# Mutating a nanobody against a RelE/ParE family toxin

The target, a type II toxin-antitoxin system RelE/ParE family toxin from Sphingobacteriaceae: MNHILRYSPDAETDLDEIDEYYTDISSSVVKNFFKEFFETIAFIEQDPKLFQVRYRGIRIAPMYRYPYGIHYIHNQNSITILRVLHTKRYFK

The starting nanobody, numbered sequentially along its chain: QVQLQESGGGLVQAGGSLRVSCAASGRTSNLRFVAWFRQAPGKEREFLAAMFRTAVPIYGDSVRGRFTISRDYAKNSVDLQLDGLRPEDTAVYYCAAQSRFGSMTDYDDYLYWGQGTQVTVSS

This is the structural model for those sequences.
């Protein structure tokens, strides 16, 4: 089932900051982070309701190897990625 | 503006290989995705692969394992290595680019396009 996937401006900023952070550490770390990130996005697209609503209609998909969660909403045939936050920054 | 130029297409026998290259010029510093699509006669454009920033490849299901996307830093190009080519791979291969996040497989999300390079695979 195909969903329209959109990213909020805040999510794009989150990802740019993560990219800069891990690039300063290691090119292999940034590659692995984004590999898992896009795999998690694909999982959300395949089953958008798998993760429970946490607050204000927002669902959180936790990443496995990195301490980040993907905050998103699902409405009908659309998915909007709202934030990509470190686990210590949830609900801020 | 961003300009994209494909190269490396041509005629090849089945089972053969080709490398197509996409050179980007202009205001390229904000590009997040460079992608390869193809279009066979009478068909819609098909997503093949994308490169996120400089390093993260993403592949379409139909070409997984046969095509490899990579960055050539010396030429400042995003290349697609086409291996195990079959007659059904005959198409015009297009480079596309985008600065925004979105669906990487949806050609409507890409703002910049090259003119394409023809790949023809004979049996």
């Amino acid at each position: 089932m195909n969903h329209i996937l959109r990213y909020s401006p805040d999510a794009e900023t989150d990802l740019d900051e993560i990219d800069e952070y891990y690039t300063d550490i290691s090119s292999s770390v940034v590659k692995n982070f984004f590999k898992e990130f896009f795999e998690t996005i694909a999982f959300i697209e395949q089953d958008p309701k798998l993760f429970q609503v946490r607050y204000r209609g927002i669902r959180i998909a936790p990443m496995y190897r990195y301490p980040y969660g993907i905050h998103y909403i699902h409405n009908q045939n659309s998915i909007t990625i709202l934030r990509v936050l470190h686990t210590k920054r949830y609900f801020k | 503006q961003v300009q994209l130029q494909e190269s490396g297409g041509g005629l090849v026998q089945a089972g053969g290989s080709l490398r197509v290259s996409c050179a980007a010029s202009g205001r390229t510093s904000n590009l997040r995705f460079v992608a390869w699509f193809r279009q066979a006669p009478g068909k819609e454009r098909e997503f093949l692969a994308a490169m996120f920033r400089t390093a993260v490849p993403i592949y379409g299901d139909s070409v997984r394992g046969r095509f490899t996307i990579s960055r050539d830093y010396a030429k400042n190009s995003v290349d697609l290595q086409l291996d195990g080519l079959r007659p059904e791979d005959t198409a015009v291969y297009y480079c596309a680019a985008q600065s925004r996040f979105g669906s990487m497989t949806d050609y409507d999300d890409y703002l910049y396009w090259g003119q394409g390079t023809q790949v023809t695979v004979s049996s």

Every structure and outcome here comes from a computer prediction, not from a laboratory assay.

## Trial 1: F33W

The mutation under evaluation is F33W, and the result is predicted to be a far looser binder than the starting design. The nanobody's Phe33, in CDR1, rests against Phe38 on a target helix. With tryptophan there, no reliable binding pose emerges, perhaps because the double ring is too bulky for the space.

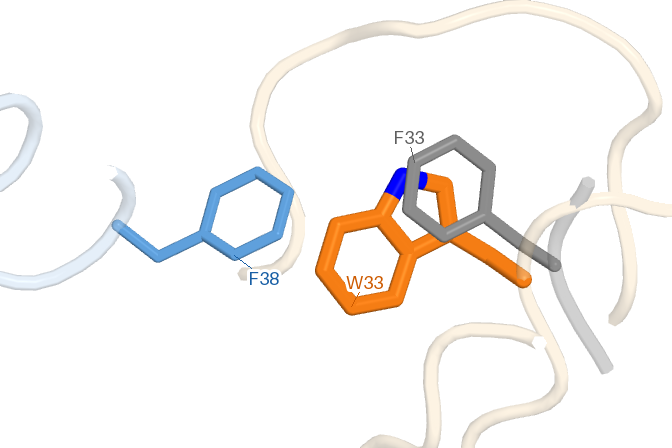
F33W beside target Phe38, with the old side chain in gray, the new one in orange and the target in blue. These views use one predicted model apiece and draw its polar contacts as dashes; the text counts only contacts that most of the models share.

## Trial 2: A55S

The nanobody is altered by A55S, and its predicted grip stays about as it was. Alanine and serine at this CDR2 position both just graze the target's Lys31, so the added hydroxyl seems to have little to do. Ala55 stays.

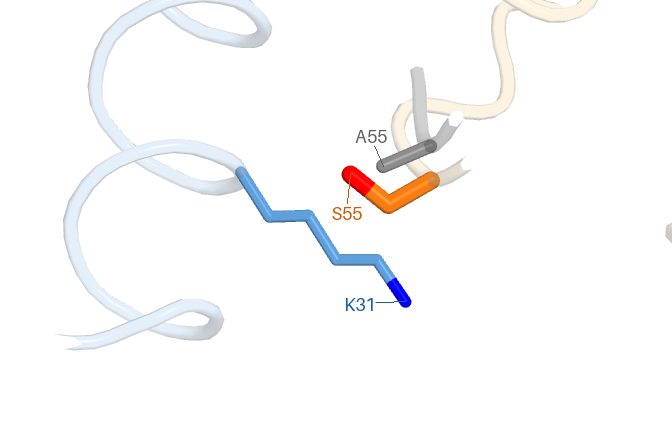
A55S beside target Lys31.

## Trial 3: F52K and F101G

Following F52K and F101G, the nanobody is predicted to bind far more weakly, with no dependable pose. Its Phe52, in CDR2, normally packs against target Phe34 and Phe38. Its Phe101, in CDR3, lies against target Tyr7, Glu12 and Leu15, with a backbone hydrogen bond to Glu12. Losing both rings probably removes much of the hydrophobic contact, though their shares cannot be separated.

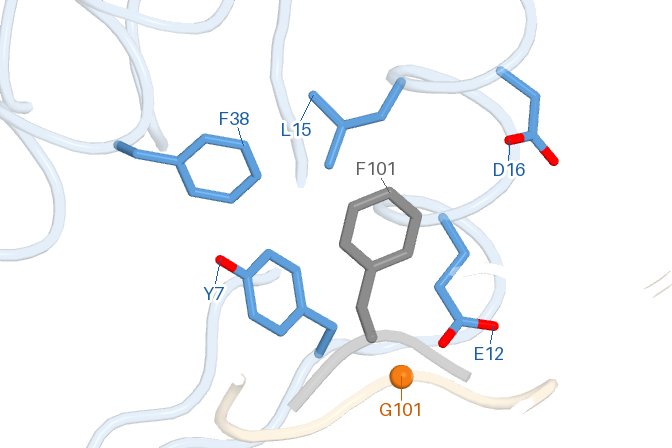
F101G laid onto the earlier design's pose, with target Tyr7, Glu12, Leu15, Asp16 and Phe38.

## Trial 4: I58V

I58V is expected to leave the nanobody about as able to bind as before. Ile58, in CDR2, touches target Phe38, while the shorter valine makes no lasting contact. That touch appears to be worth little, and the starting design remains the best so far.

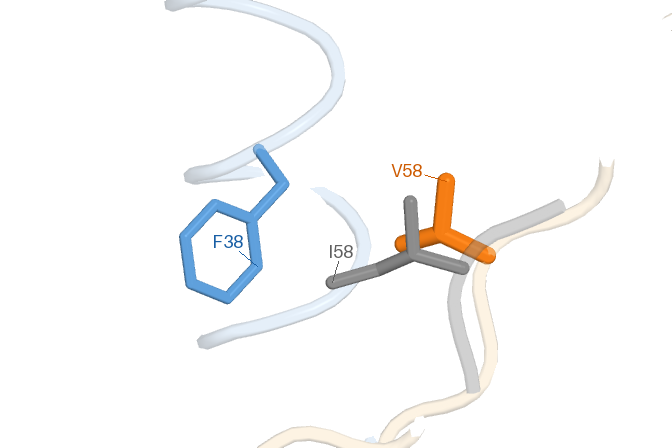
I58V near target Phe38.

## Trial 5: I58L

Variant I58L behaves in the prediction as roughly equivalent to the best design so far. Leucine also gives up the contact with target Phe38, and the backbone hydrogen bond from the nanobody's Phe101 to target Glu12 disappears too. Neither loss seems to matter much here. Ile58 stays.

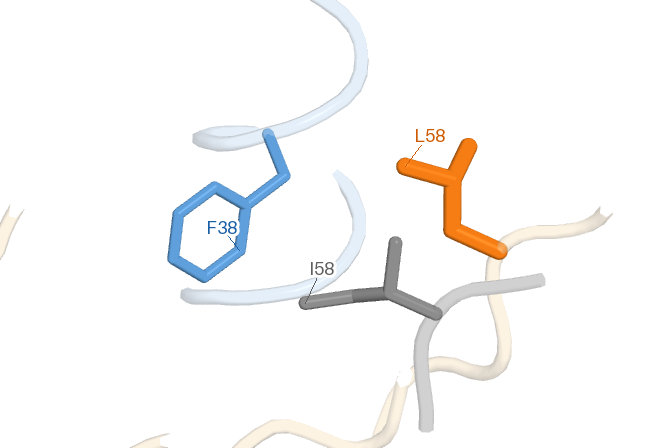
I58L near target Phe38.

## Trial 6: R32K and F33Y

In the R32K and F33Y variant, the predicted bond with the target is about as strong as before. In CDR1, lysine keeps arginine's salt bridge to target Asp16, and tyrosine keeps phenylalanine's packing on target Phe38. Elsewhere, the nanobody's Val56 gains contact with target Lys35, while its Arg53 loses a salt bridge to Asp16. Charge and ring shape are preserved, which may explain the even result. Neither mutation is kept.

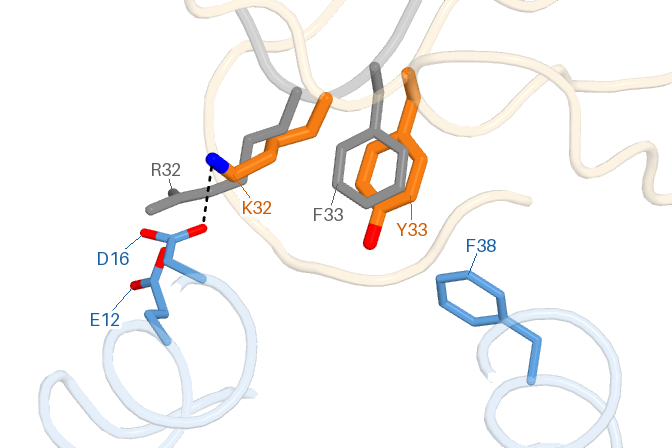
R32K and F33Y with target Glu12, Asp16 and Phe38.

## Trial 7: R32E and R53G

Here the pair is R32E and R53G, and it yields a far looser binder in the model, without a credible pose. The nanobody's Arg32 normally pairs with target Asp16, and its Arg53, in CDR2, with Asp16 and Asp19. Together the mutations remove two positive charges and add a negative one facing an acidic helix, which plausibly turns attraction into repulsion.

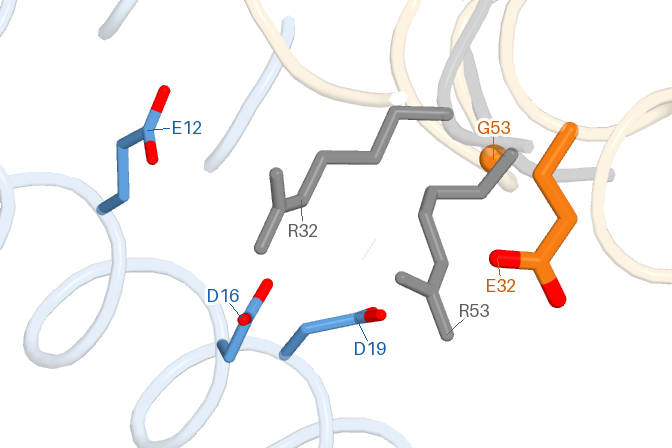
R32E and R53G laid onto the earlier design's pose, with target Glu12, Asp16 and Asp19.

## Trial 8: F52V

With F52V, the modelled grip loosens drastically and no trustworthy pose remains. Valine is hydrophobic, but probably too short to cover target Phe34 and Phe38 as the ring does. This time position 52 changes alone, so it clearly matters in its own right. Phe52 stays.

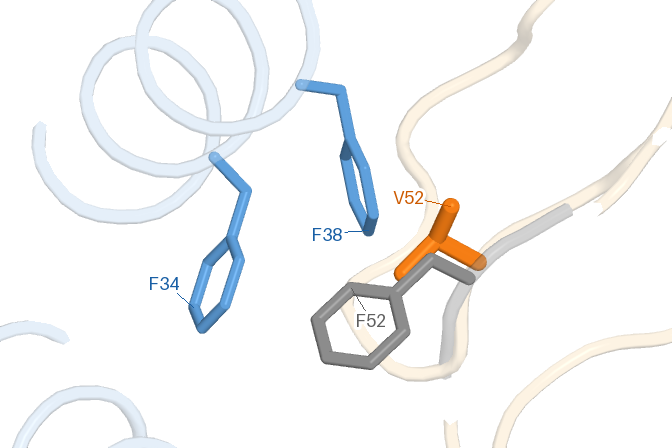
F52V with target Phe34 and Phe38.

## Trial 9: F52Y

After F52Y, the nanobody is predicted to bind more strongly. Tyrosine keeps the packing on target Phe34 and Phe38 and adds a hydrogen bond to target Asp19, while the nanobody's Val56 picks up target Lys35. The position lies where an aromatic patch meets an acidic one, and a ring tipped with a hydroxyl appears to serve both. This becomes the best design so far.

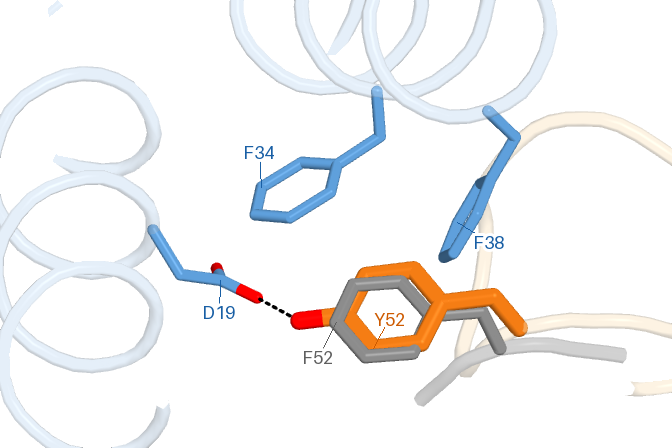
F52Y with target Asp19, Phe34 and Phe38.

## Trial 10: T54Q and A55G

T54Q and A55G together are expected to make the nanobody better able to bind. Thr54, in CDR2, has no stable contact, but the longer glutamine hydrogen-bonds to target Asp19 and Thr23 and packs against Asp19 and Val30. Gly55 brushes target Lys31 much as alanine did. The glutamine's reach is a tempting explanation, but glycine may also help the loop bend, and neither is tested alone. Both carry forward.

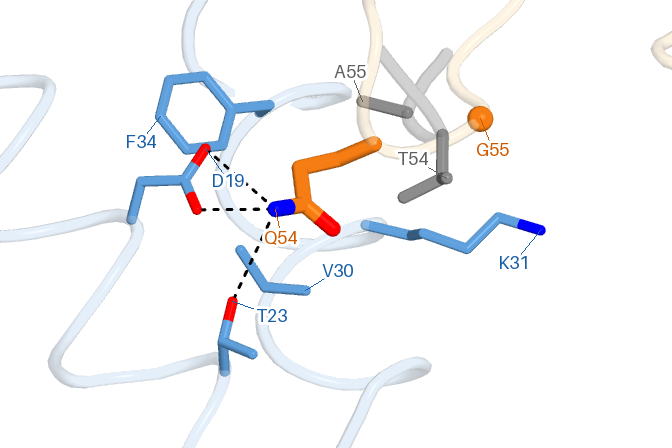
T54Q and A55G with target Asp19, Thr23, Val30, Lys31 and Phe34.

## Trial 11: Y52L

Variant Y52L comes out as a weaker predicted binder. Leucine still touches target Phe38, but loses Phe34 and the hydrogen bond to Asp19. The nanobody's Gln54 trades contact with target Val30 for Phe34. A branched aliphatic side chain seems to do only part of the ring's job, so Tyr52 stays.

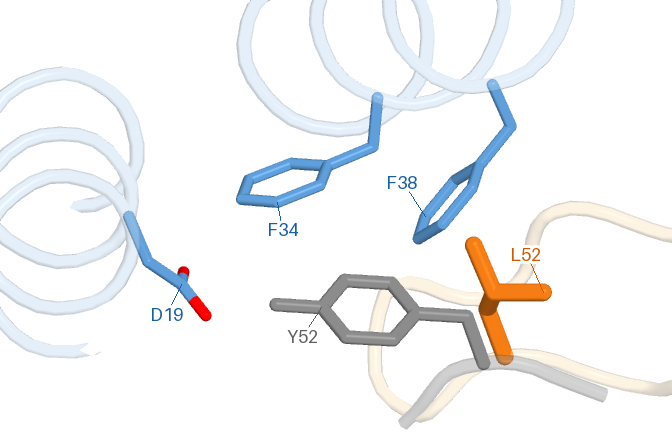
Y52L with target Asp19, Phe34 and Phe38.

## Trial 12: M104P

In the M104P variant, the computed bond is weaker than in the best design so far. Met104 reaches from CDR3 to target Phe38, whereas proline makes no sustained contact. Lost hydrophobic packing is a likely cause, though proline could also distort the loop. Met104 is retained.

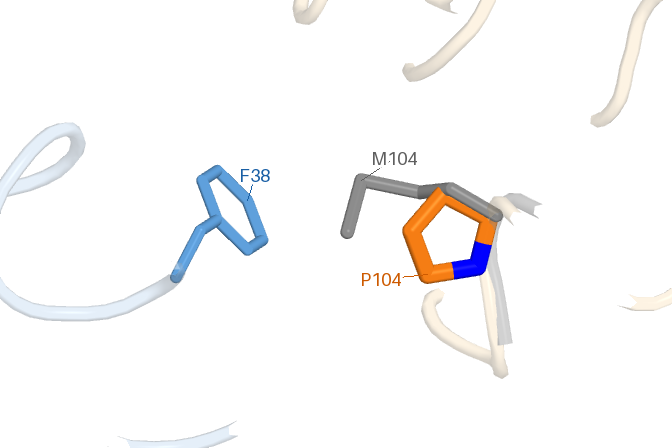
M104P near target Phe38.

## Trial 13: S103N

Next comes S103N, giving a binder predicted to be about as tight as the best design so far. Ser103, in CDR3, sits against Leu5 on a target strand. Asparagine only skims target His3, Leu5 and Glu45, suggesting that close packing here is not essential. Ser103 stays.

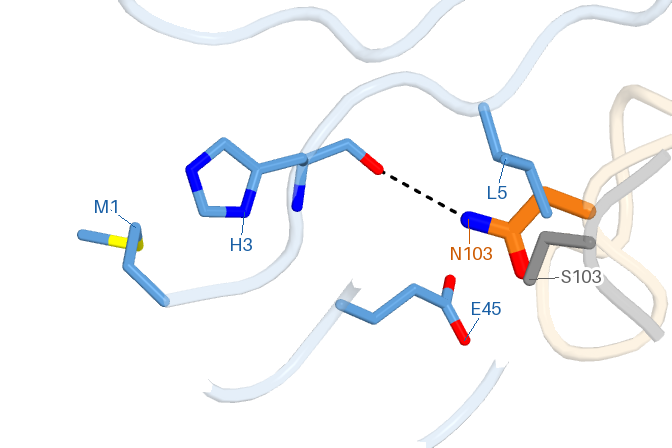
S103N with target Met1, His3, Leu5 and Glu45.

## Trial 14: Y52W and G102F

The nanobody is altered by Y52W and G102F, and its predicted grip is greatly loosened, leaving no reliable pose. Tryptophan replaces the tyrosine that spans target Asp19, Phe34 and Phe38. Phenylalanine replaces a CDR3 glycine that only grazes target Leu5 and Tyr7. Either larger ring might crowd the interface, and both are dropped.

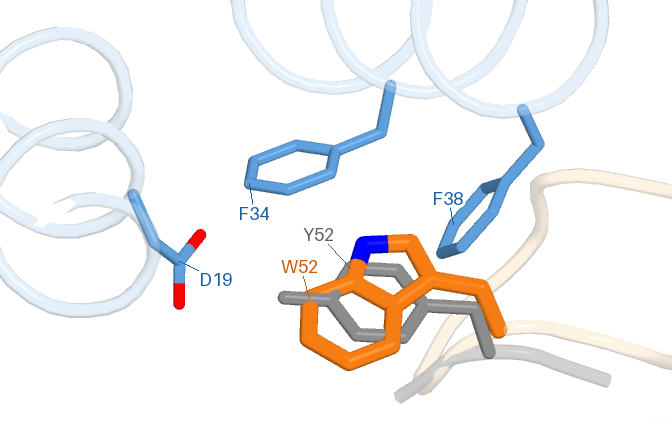
Y52W with target Asp19, Phe34 and Phe38.

## Trial 15: Y52R

Following Y52R, modelled binding is far weaker, again without a convincing pose. Arginine could in principle pair with target Asp19, but its flexible, charged side chain is probably a poor substitute for a ring against Phe34 and Phe38. Tyr52 remains.

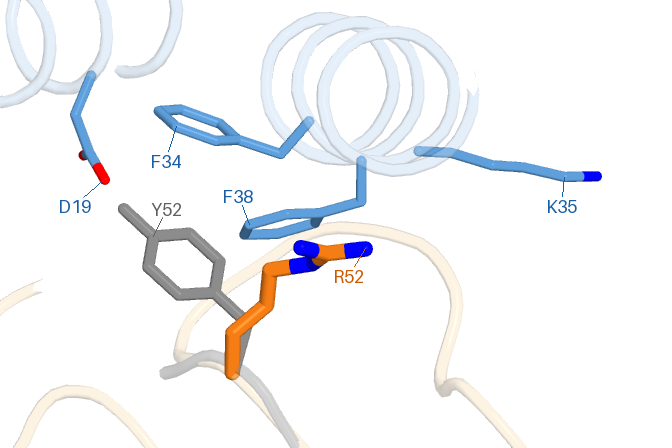
Y52R laid onto the earlier design's pose, with target Asp19, Phe34, Lys35 and Phe38.

## Trial 16: G102K

G102K is expected to leave binding about unchanged. Glycine lightly touches target Leu5 and Tyr7, and lysine just Tyr7. The position can evidently take a long, flexible side chain, although that says little about a rigid ring. Gly102 stays.

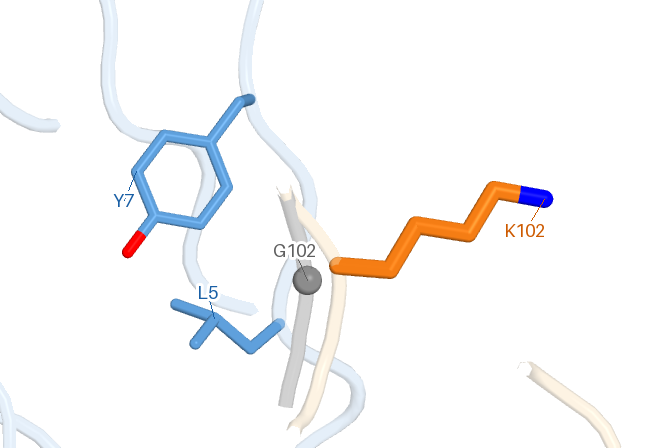
G102K near target Leu5 and Tyr7.

## Trial 17: R32K

On its own, R32K behaves as an improved binder in the prediction. In the best design so far, Arg32 forms salt bridges with target Glu12 and Asp16. Lysine keeps only the one to Asp16, while the nanobody's Phe101 gains contact with target Phe34.

The shorter side chain may let the loops settle differently, but the contacts do not clearly explain the gain. R32K made no net difference alongside F33Y in trial 6, so its benefit may depend on context. It carries forward.

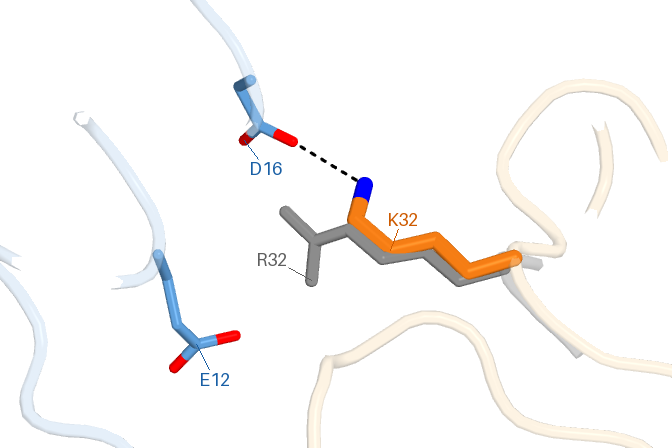
R32K with target Glu12 and Asp16.

## Trial 18: S99P, F101Y and G102A

In the variant with S99P, F101Y and G102A, all in CDR3, the predicted bond is stronger. Neither serine nor proline at 99 holds a contact with the target. Tyr101 keeps the packing on target Tyr7, Glu12 and Leu15 and the backbone hydrogen bond to Glu12, but loses Phe34. Ala102 brushes Tyr7 and no longer Leu5.

The contacts offer no obvious reason for the gain. Proline and alanine may stiffen the loop in a useful shape, but no single mutation can take the credit. All three are kept.

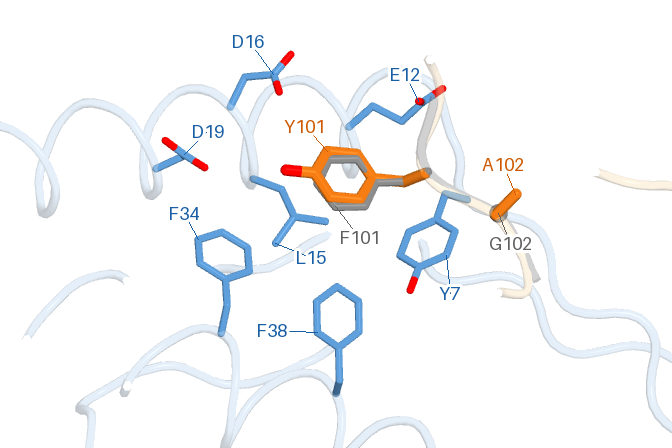
F101Y and G102A with target Tyr7, Glu12, Leu15, Asp16, Asp19, Phe34 and Phe38.

## Trial 19: F33V, I58F and A102G

The combination of F33V, I58F and A102G produces a looser predicted binder. Val33 loses the ring's contact with target Phe38, and Phe58 makes no lasting contact, just like Ile58 in the best design so far. Gly102 again grazes target Leu5 and Tyr7, while the nanobody's Tyr101 gains contact with Phe38. Lost packing at 33 or a more flexible CDR3 could be responsible. None of the three is kept.

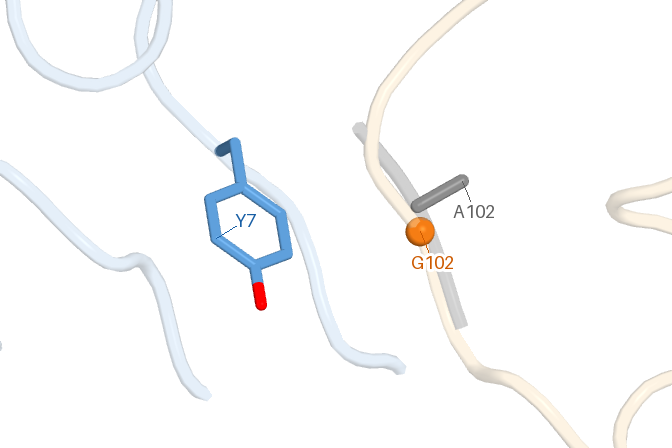
A102G near target Tyr7.

## The final design

The best design overall comes from trial 18. It carries R32K, F52Y, T54Q, A55G, S99P, F101Y and G102A, and is predicted to bind far better than the start, with a confidently modelled interface.

Its sequence: QVQLQESGGGLVQAGGSLRVSCAASGRTSNLKFVAWFRQAPGKEREFLAAMYRQGVPIYGDSVRGRFTISRDYAKNSVDLQLDGLRPEDTAVYYCAAQPRYASMTDYDDYLYWGQGTQVTVSS

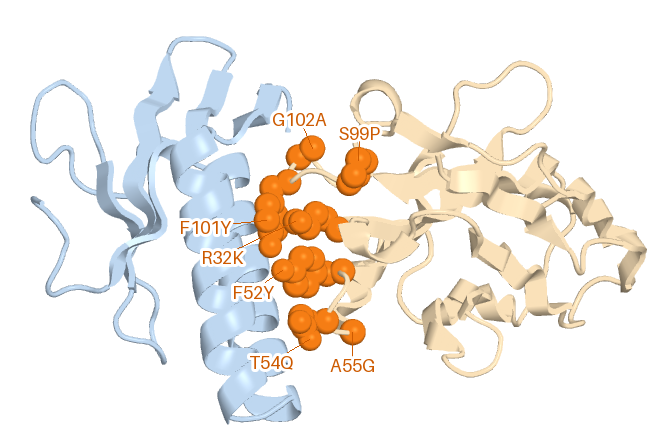
The final complex, with the target in pale blue, the nanobody in pale orange and the side chains that differ from the start as orange spheres.

## What this target wants from a binder

The predictions favor hydrophobic cover for the target's Phe34 and Phe38. Nanobody position 52 does best with tyrosine, whose ring packs on both while its hydroxyl reaches Asp19. A single aromatic ring at 33 and methionine at 104 also meet Phe38, and Val56 lies against target Lys31, Phe34 and Lys35. A ring at 101 covers target Tyr7, Glu12 and Leu15.

The target's acidic helix appears to want positive charges and hydrogen-bonding partners. In the final model, the nanobody's Lys32 pairs with Asp16, Arg53 with Asp19 and Arg100 with Glu12. Its Gln54 hydrogen-bonds to target Asp19 and Thr23, and the backbone of Gly55 to Lys31. Its Asp109 adds a salt bridge to target Arg6. Nanobody positions 55, 58, 102 and 103 tolerate some variation, and a less flexible CDR3 may help.

The predictions argue against aliphatic or charged side chains at 52, tryptophan at 33 and proline at 104. They also disfavor enlarging 52 and 102 together, and stripping the positive charges that face the target's Asp16 and Asp19.